# A nanobody against a possible adhesin/hemolysin

The target is a possible adhesin/hemolysin from Eubacteriales.

Target sequence: MFESALGYNKSNADVLMKQIYDKLSKSGAIVGKLDQYGQRYTVDMLIEGVNGKVATVRTGWILKTGSNIPELTTIYVK

Starting nanobody, numbered sequentially along the chain: QVQLQESGGGLVQAGGSLRLSCAASGSISSTDVVGWYRQAPGKQREFVAISFPRGNLYAGSVKGRFTISRDNAKNTVYLQMNSLEPEDTAVYYCNVRRGYVQYWGQGTQVTVSA

Predicted starting complex, target first:
Amino acid sequence: MFESALGYNKSNADVLMKQIYDKLSKSGAIVGKLDQYGQRYTVDMLIEGVNGKVATVRTGWILKTGSNIPELTTIYVK
Amino acid sequence: QVQLQESGGGLVQAGGSLRLSCAASGSISSTDVVGWYRQAPGKQREFVAISFPRGNLYAGSVKGRFTISRDNAKNTVYLQMNSLEPEDTAVYYCNVRRGYVQYWGQGTQVTVSA
Repeated sequence: MFESALGYNKSNADVLMKQIYDKLSKSGAIVGKLDQYGQRYTVDMLIEGVNGKVATVRTGWILKTGSNIPELTTIYVK
Repeated sequence: QVQLQESGGGLVQAGGSLRLSCAASGSISSTDVVGWYRQAPGKQREFVAISFPRGNLYAGSVKGRFTISRDNAKNTVYLQMNSLEPEDTAVYYCNVRRGYVQYWGQGTQVTVSA
């Protein structure tokens, strides 16, 4: 899905991840479940592919109990 | 142990701005997660914004209007609130999260009139 839609794969995944982190604070978050593992968030963002295409990507995050860094848990093109 | 005290709330007309401050009695570490939450009468407390070492997260309802910041040297967390709407009326609570422990302030009232 990511390769055909946006041209990202294992060899250039760091470019995708940099864009995601750069856009995280510029996007609205929808708060998700809070449980013993942590507080979850969903953040939709526009991602530019290395192939010049643009798509809306849904990202899922968890701020684990005891952690100070949200961790990406899910990612997919909408 | 950290004690938090919010200030800067008050009555403001829609479209106006307020800056909330949250003074901590102890040190705020650069690795702490700091945040703002709010609670309107009869509703549950809801997420507004958090700041963590690498960035910020905002509720969709406040994105683009509110900005969280902090001054670790002054042990103070801020919330700049612009383009205020009546639906922003609530008690605003400061939160500092350090590992498994959370510290909460007592809250400051923000009232936005139409």

All structures and outcomes here are computed predictions, untested by experiment.

## CDR2 and its neighbors

For the F52L+Y58R variant, predicted binding deteriorates sharply. In the starting design, which is the baseline, binder F52 rests against target L24 and P70, while binder Y58 pairs its backbone with that of target A29. The variant has no dependable bound structure, so its contacts are unknown.

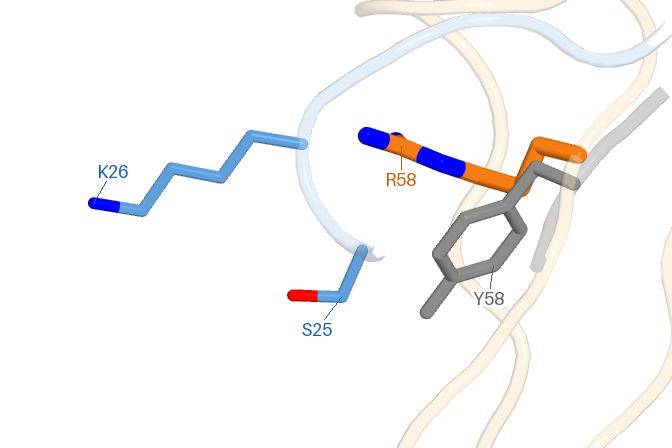
Y58R near target S25 and K26, with the old side chain gray, the new one orange and target residues blue. In every panel, a dashed line is a polar contact in that particular model; a bond that most other predictions lack is treated as absent in the text.

The binder is changed by P53I, and modelled binding is impaired. The proline lies against target N68; where isoleucine would sit is uncertain. A β-branched residue may suit this loop poorly.

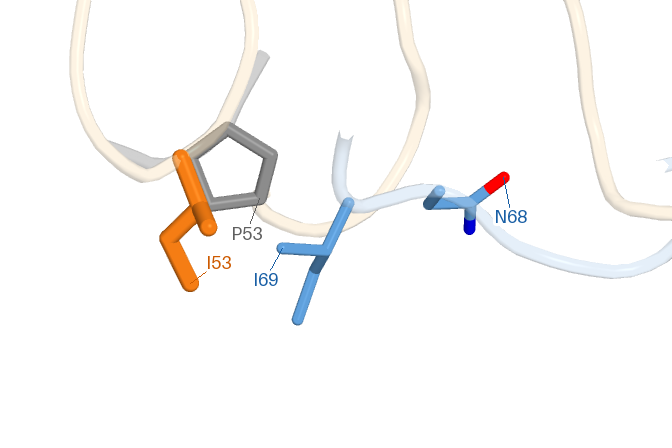
P53I with target N68 and I69.

Next to the baseline, F52L+N56Q is predicted to bind far worse. It removes the aromatic ring facing target L24 and P70 and lengthens an amide that only grazes target L24 and S25. No reliable complex emerges to separate the effects.

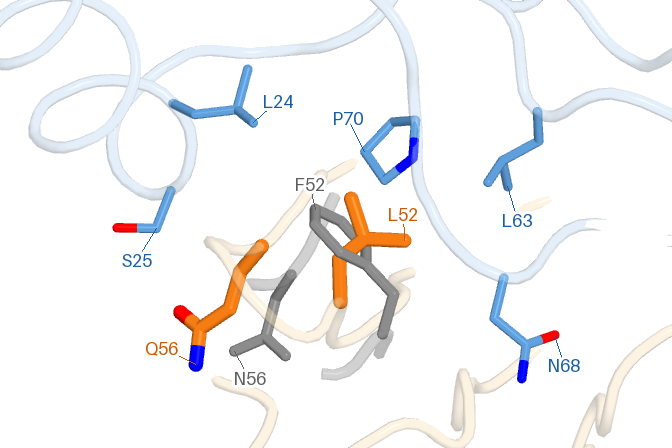
F52L+N56Q with target L24, S25, L63, N68 and P70.

As a result of P53D+R97V, much predicted affinity is lost. Aspartate brings a charge where proline meets target N68, and valine cannot reproduce the arginine's reach across target L63 to the K64 backbone. Either could matter, but the new arrangement is unresolved.

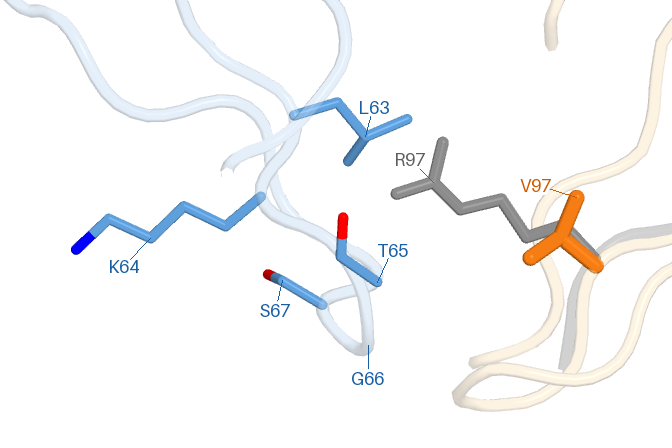
R97V, overlaid on the baseline pose, with target L63 through S67.

With I50M+L57D, computed binding drops steeply. Both original side chains touch target Y41, and the leucine also meets target L24. The variant cannot be placed reliably, though burying a carboxylate in this hydrophobic patch is a likely cost.

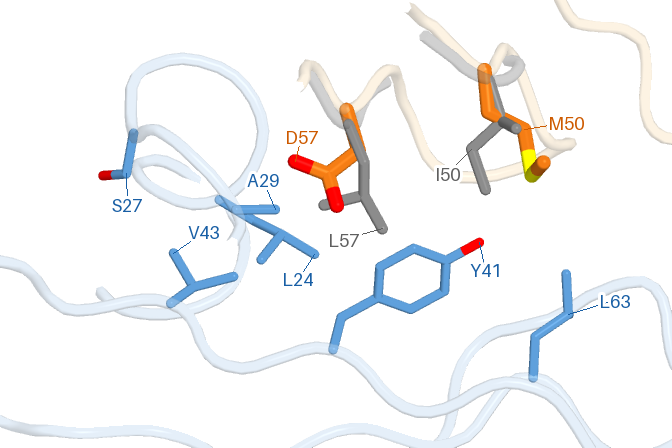
I50M+L57D, overlaid on the baseline pose, with target L24, A29, Y41 and L63.

As for Y58M+Y100F, the binder is expected to bind worse. Binder Y58 holds target A29 through its backbone, and binder Y100, in CDR3, lies on target T65 and G66. Neither contact obviously needs tyrosine, and with the new geometry uncertain the loss is unexplained.

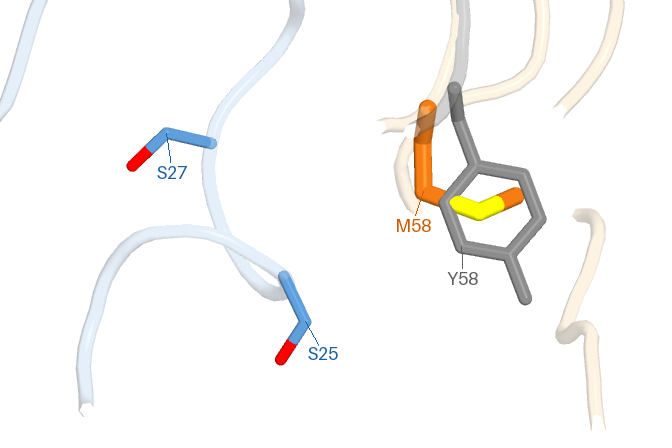
Y58M with target S25 and S27.

For L57N+A59Y, predicted binding deteriorates greatly. A polar amide replaces the leucine against target L24 and Y41, and a large ring replaces an alanine that just brushes target A29. Lost hydrophobic contact and crowding are both plausible, without a trustworthy complex to decide.

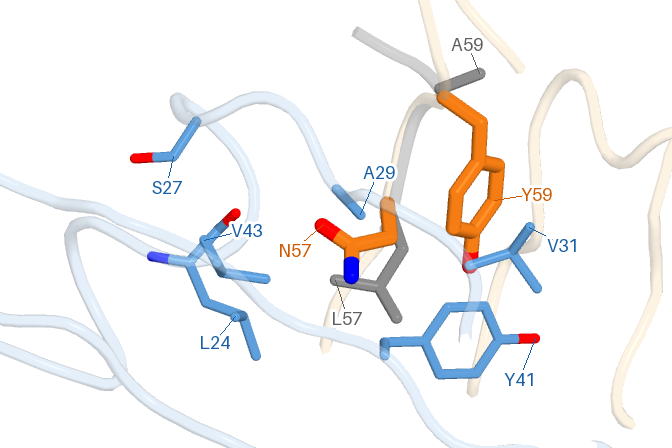
L57N+A59Y, overlaid on the baseline pose, with target L24, A29, V31 and Y41.

The mutation L57W impairs modelled binding and leaves the nanobody's placement in doubt. Tryptophan is hydrophobic like leucine, so the site at target L24 and Y41 seems to select for size and shape as well.

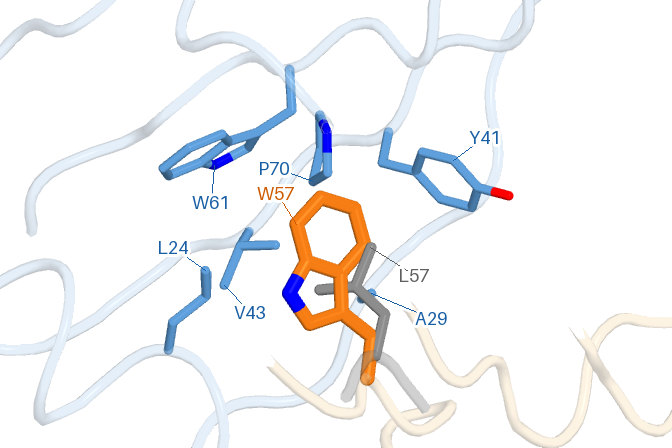
L57W with target L24, A29, Y41 and W61.

## CDR3 and the target's L63–N68 stretch

Compared with the baseline, G99L+Y100I is predicted to bind worse. The glycine skims target G66, and the tyrosine covers target T65 and G66. The new contacts are undetermined; CDR3 may miss the flat ring or accommodate leucine badly.

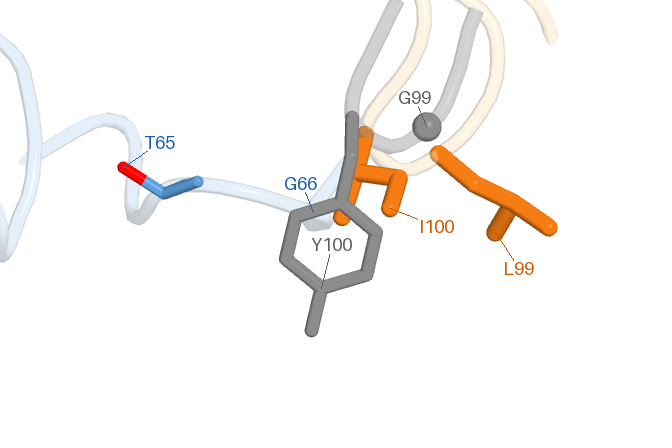
G99L+Y100I with target T65 and G66.

Through I50L+P53G, computed affinity is lost. Leucine alters the branching beside target Y41, and glycine replaces the rigid proline at target N68. A looser loop could be responsible, but no clear binding mode is available to confirm it.

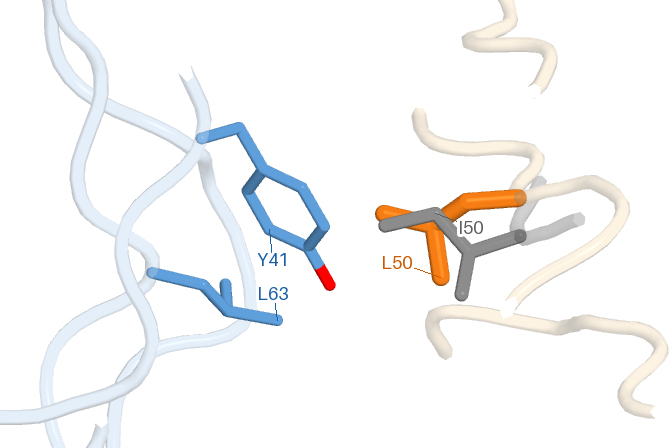
I50L with target Y41 and L63.

With R97Q, modelled binding drops. Arginine lies along target L63 and donates a hydrogen bond to the target K64 backbone. Glutamine, whose position is unresolved, is uncharged and perhaps too short to do both.

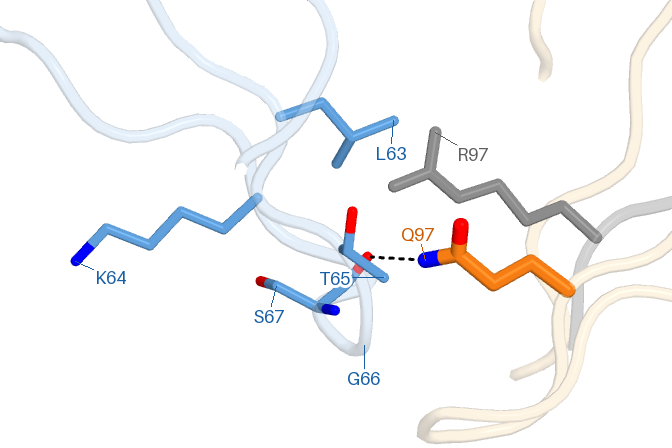
R97Q with target L63 through S67.

## Around the target's S25, A29 and P70

As for Y58R, the binder ends up with better predicted binding, and this variant becomes the baseline. The backbone pairing with target A29 survives, and binder framework residue F47 gains contact with target V31, suggesting a small shift in seating. Because Y58R helps alone, F52L is the likely cause of their earlier joint loss.

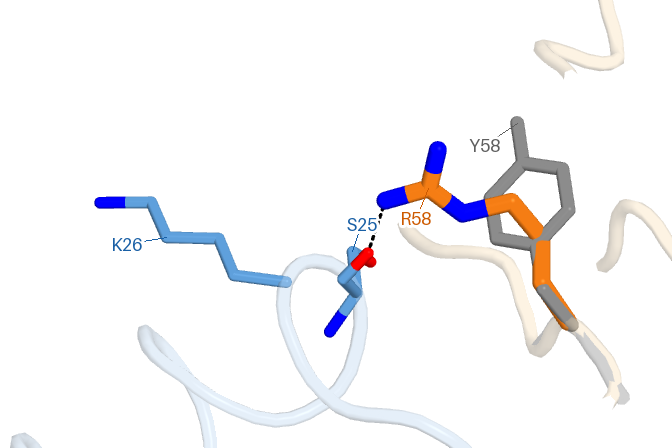
Y58R with target S25 and K26.

For L57D+R97Q, expected binding deteriorates severely, with no well-defined complex. The baseline leucine nestles among target L24, A29 and Y41, an unpromising place for a charge. R97Q, already unfavorable alone, also removes the arginine spanning target L63 and K64.

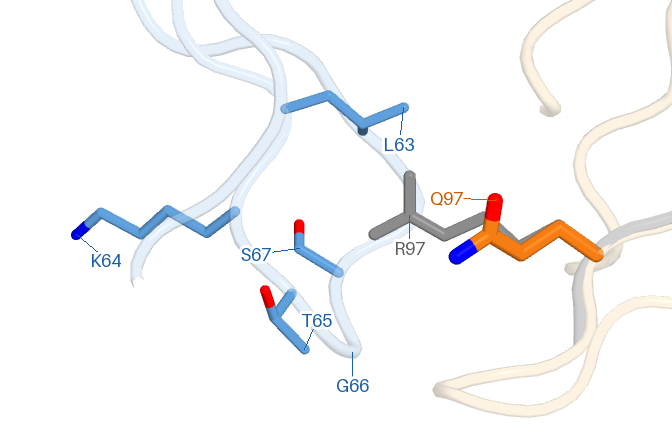
R97Q, overlaid on the baseline pose, with target L63 through S67.

The binder is changed by F52L+N56T, and a large predicted impairment follows. Leucine keeps the contact with target P70, and threonine keeps the backbone hydrogen bond to target S25. Binder F47 even gains contact with target A29, and binder R97 bonds to the target S67 backbone. These contacts do not explain the loss.

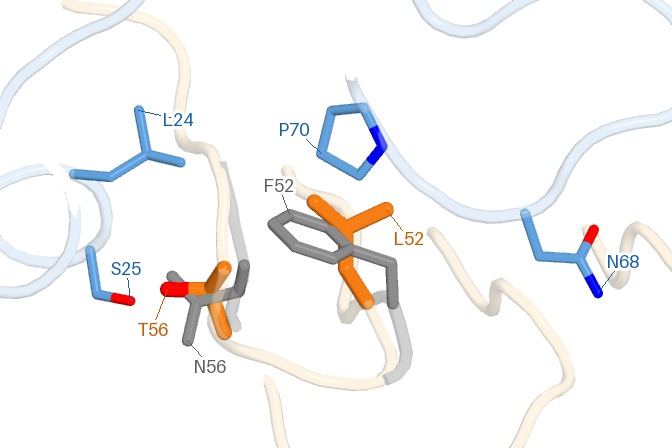
F52L+N56T with target L24, S25, N68 and P70.

Next to the baseline, N56Q+G99R is predicted to bind better, and both mutations are carried forward. Glutamine retains the backbone hydrogen bond to target S25 and also leans against that residue. Binder R99 forms a backbone-to-backbone hydrogen bond with target G66, which glycine hardly reaches. Either addition could account for the gain.

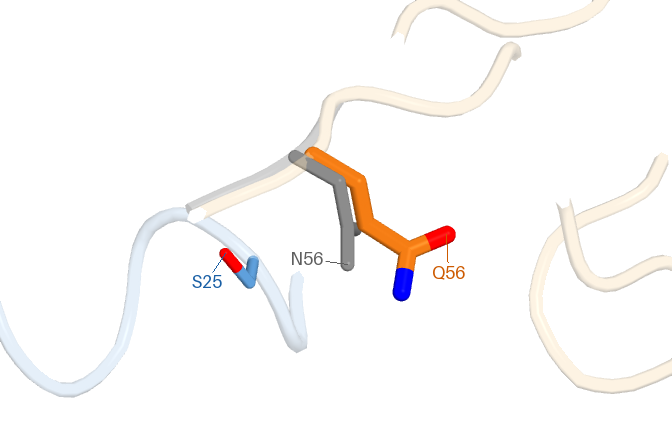
N56Q with target S25.

As a result of L57Y, a great deal of computed affinity is lost. Leucine's fit among target L24, A29 and Y41 gives way to an uncertain arrangement. Like tryptophan, tyrosine is probably too bulky here.

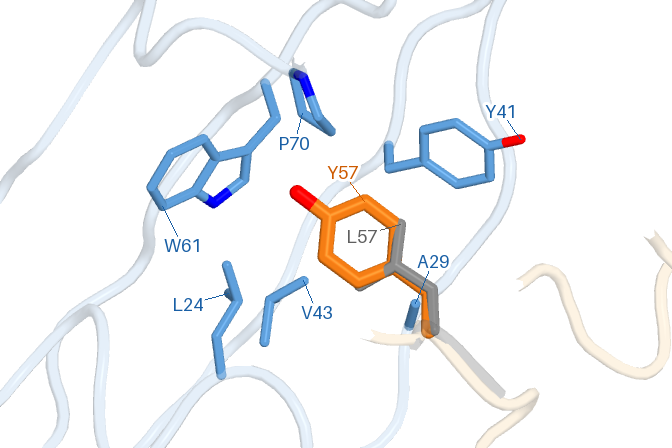
L57Y with target L24, A29, Y41 and W61.

With Q56T, modelled binding falls. Threonine keeps the backbone hydrogen bond to target S25 and adds one from its side chain, but glutamine's packing there disappears, as does the contact of binder I50 with target Y41. The extra hydrogen bond apparently does not repay the lost packing.

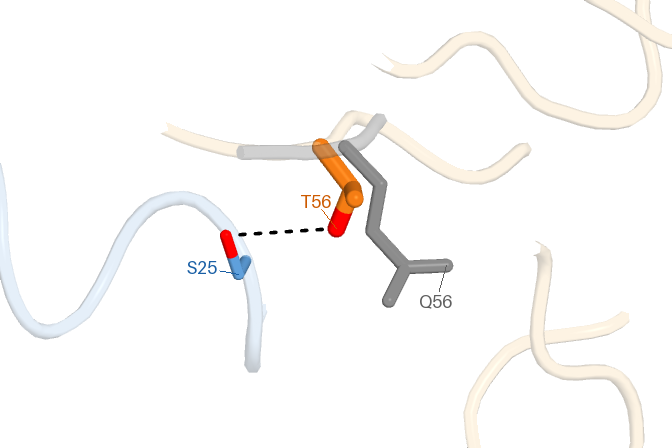
Q56T with target S25.

As for F52L+P53Y, the binder is expected to bind better, and both mutations are kept. Leucine touches target L63 as well as P70. Tyrosine lies against target N68, as proline does, but extends to target I69 and pairs backbones with N68.

The surroundings adjust. The backbones of binder S30 and D32 replace that of T31 in bonding to target N68, binder V33 gains contact with target L63 as binder R97 loses it, and binder G60 gives up its hydrogen bond to target A29. Since every other variant containing F52L fares much worse, tyrosine may reseat the loop in a way that suits leucine, although P53Y is never tested alone and the baseline has also changed.

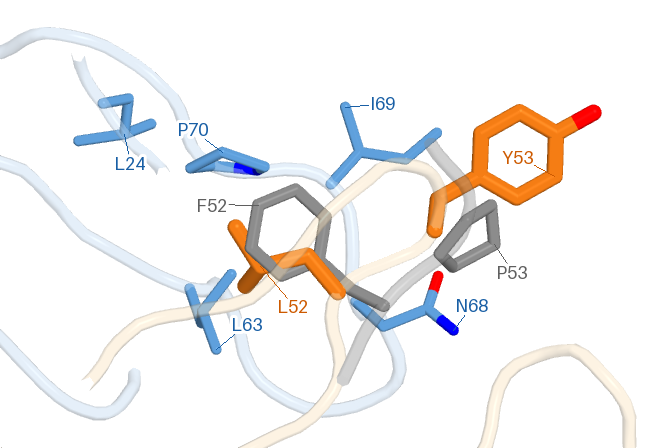
F52L+P53Y with target L24, L63, N68, I69 and P70.

## The interface as a whole

The best design overall is F52L+P53Y+N56Q+Y58R+G99R, with a confidently modelled interface and far better predicted binding than the start.

Final sequence: QVQLQESGGGLVQAGGSLRLSCAASGSISSTDVVGWYRQAPGKQREFVAISLYRGQLRAGSVKGRFTISRDNAKNTVYLQMNSLEPEDTAVYYCNVRRRYVQYWGQGTQVTVSA

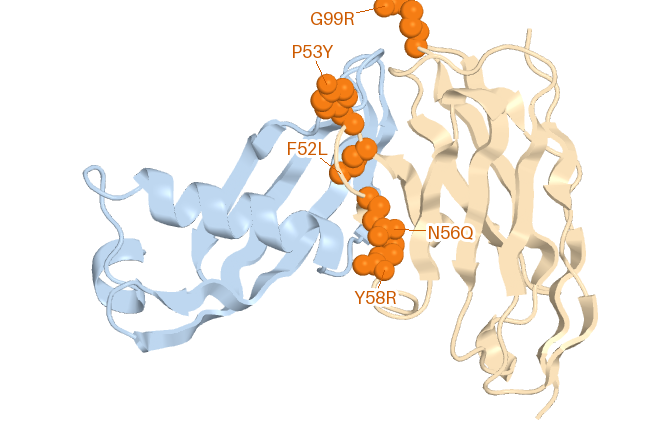
The final complex, with the target pale blue, the binder pale orange and the mutated side chains as orange spheres.

The predictions favor an interface carried by CDR2, with help from the framework. Binder F47, I50 and L57 supply hydrophobic side chains around target Y41. Leucine at 57 is the clearest preference: larger aromatics lose on their own, and every variant with aspartate or asparagine there loses heavily.

Backbone hydrogen bonds flank this patch, from binder 56 to target S25, binder 58 to target A29, and binder 53 and CDR1 to target N68. Side chains still matter at these sites. Arginine is favored at 58, where it finally reaches the target S25 backbone, and glutamine is favored over threonine at 56. Tyrosine at 53 and leucine at 52 are supported only as a pair.

In CDR3, the predictions favor keeping the long, charged R97 and, less certainly, the aromatic Y100; the first ends up against target Q39, the second against target Q36 and T65. Binder R99 is supported only alongside Q56. The changes to avoid are charge, polarity or bulk at 57, a shorter side chain at 97, isoleucine at 53, and F52L without the neighboring tyrosine.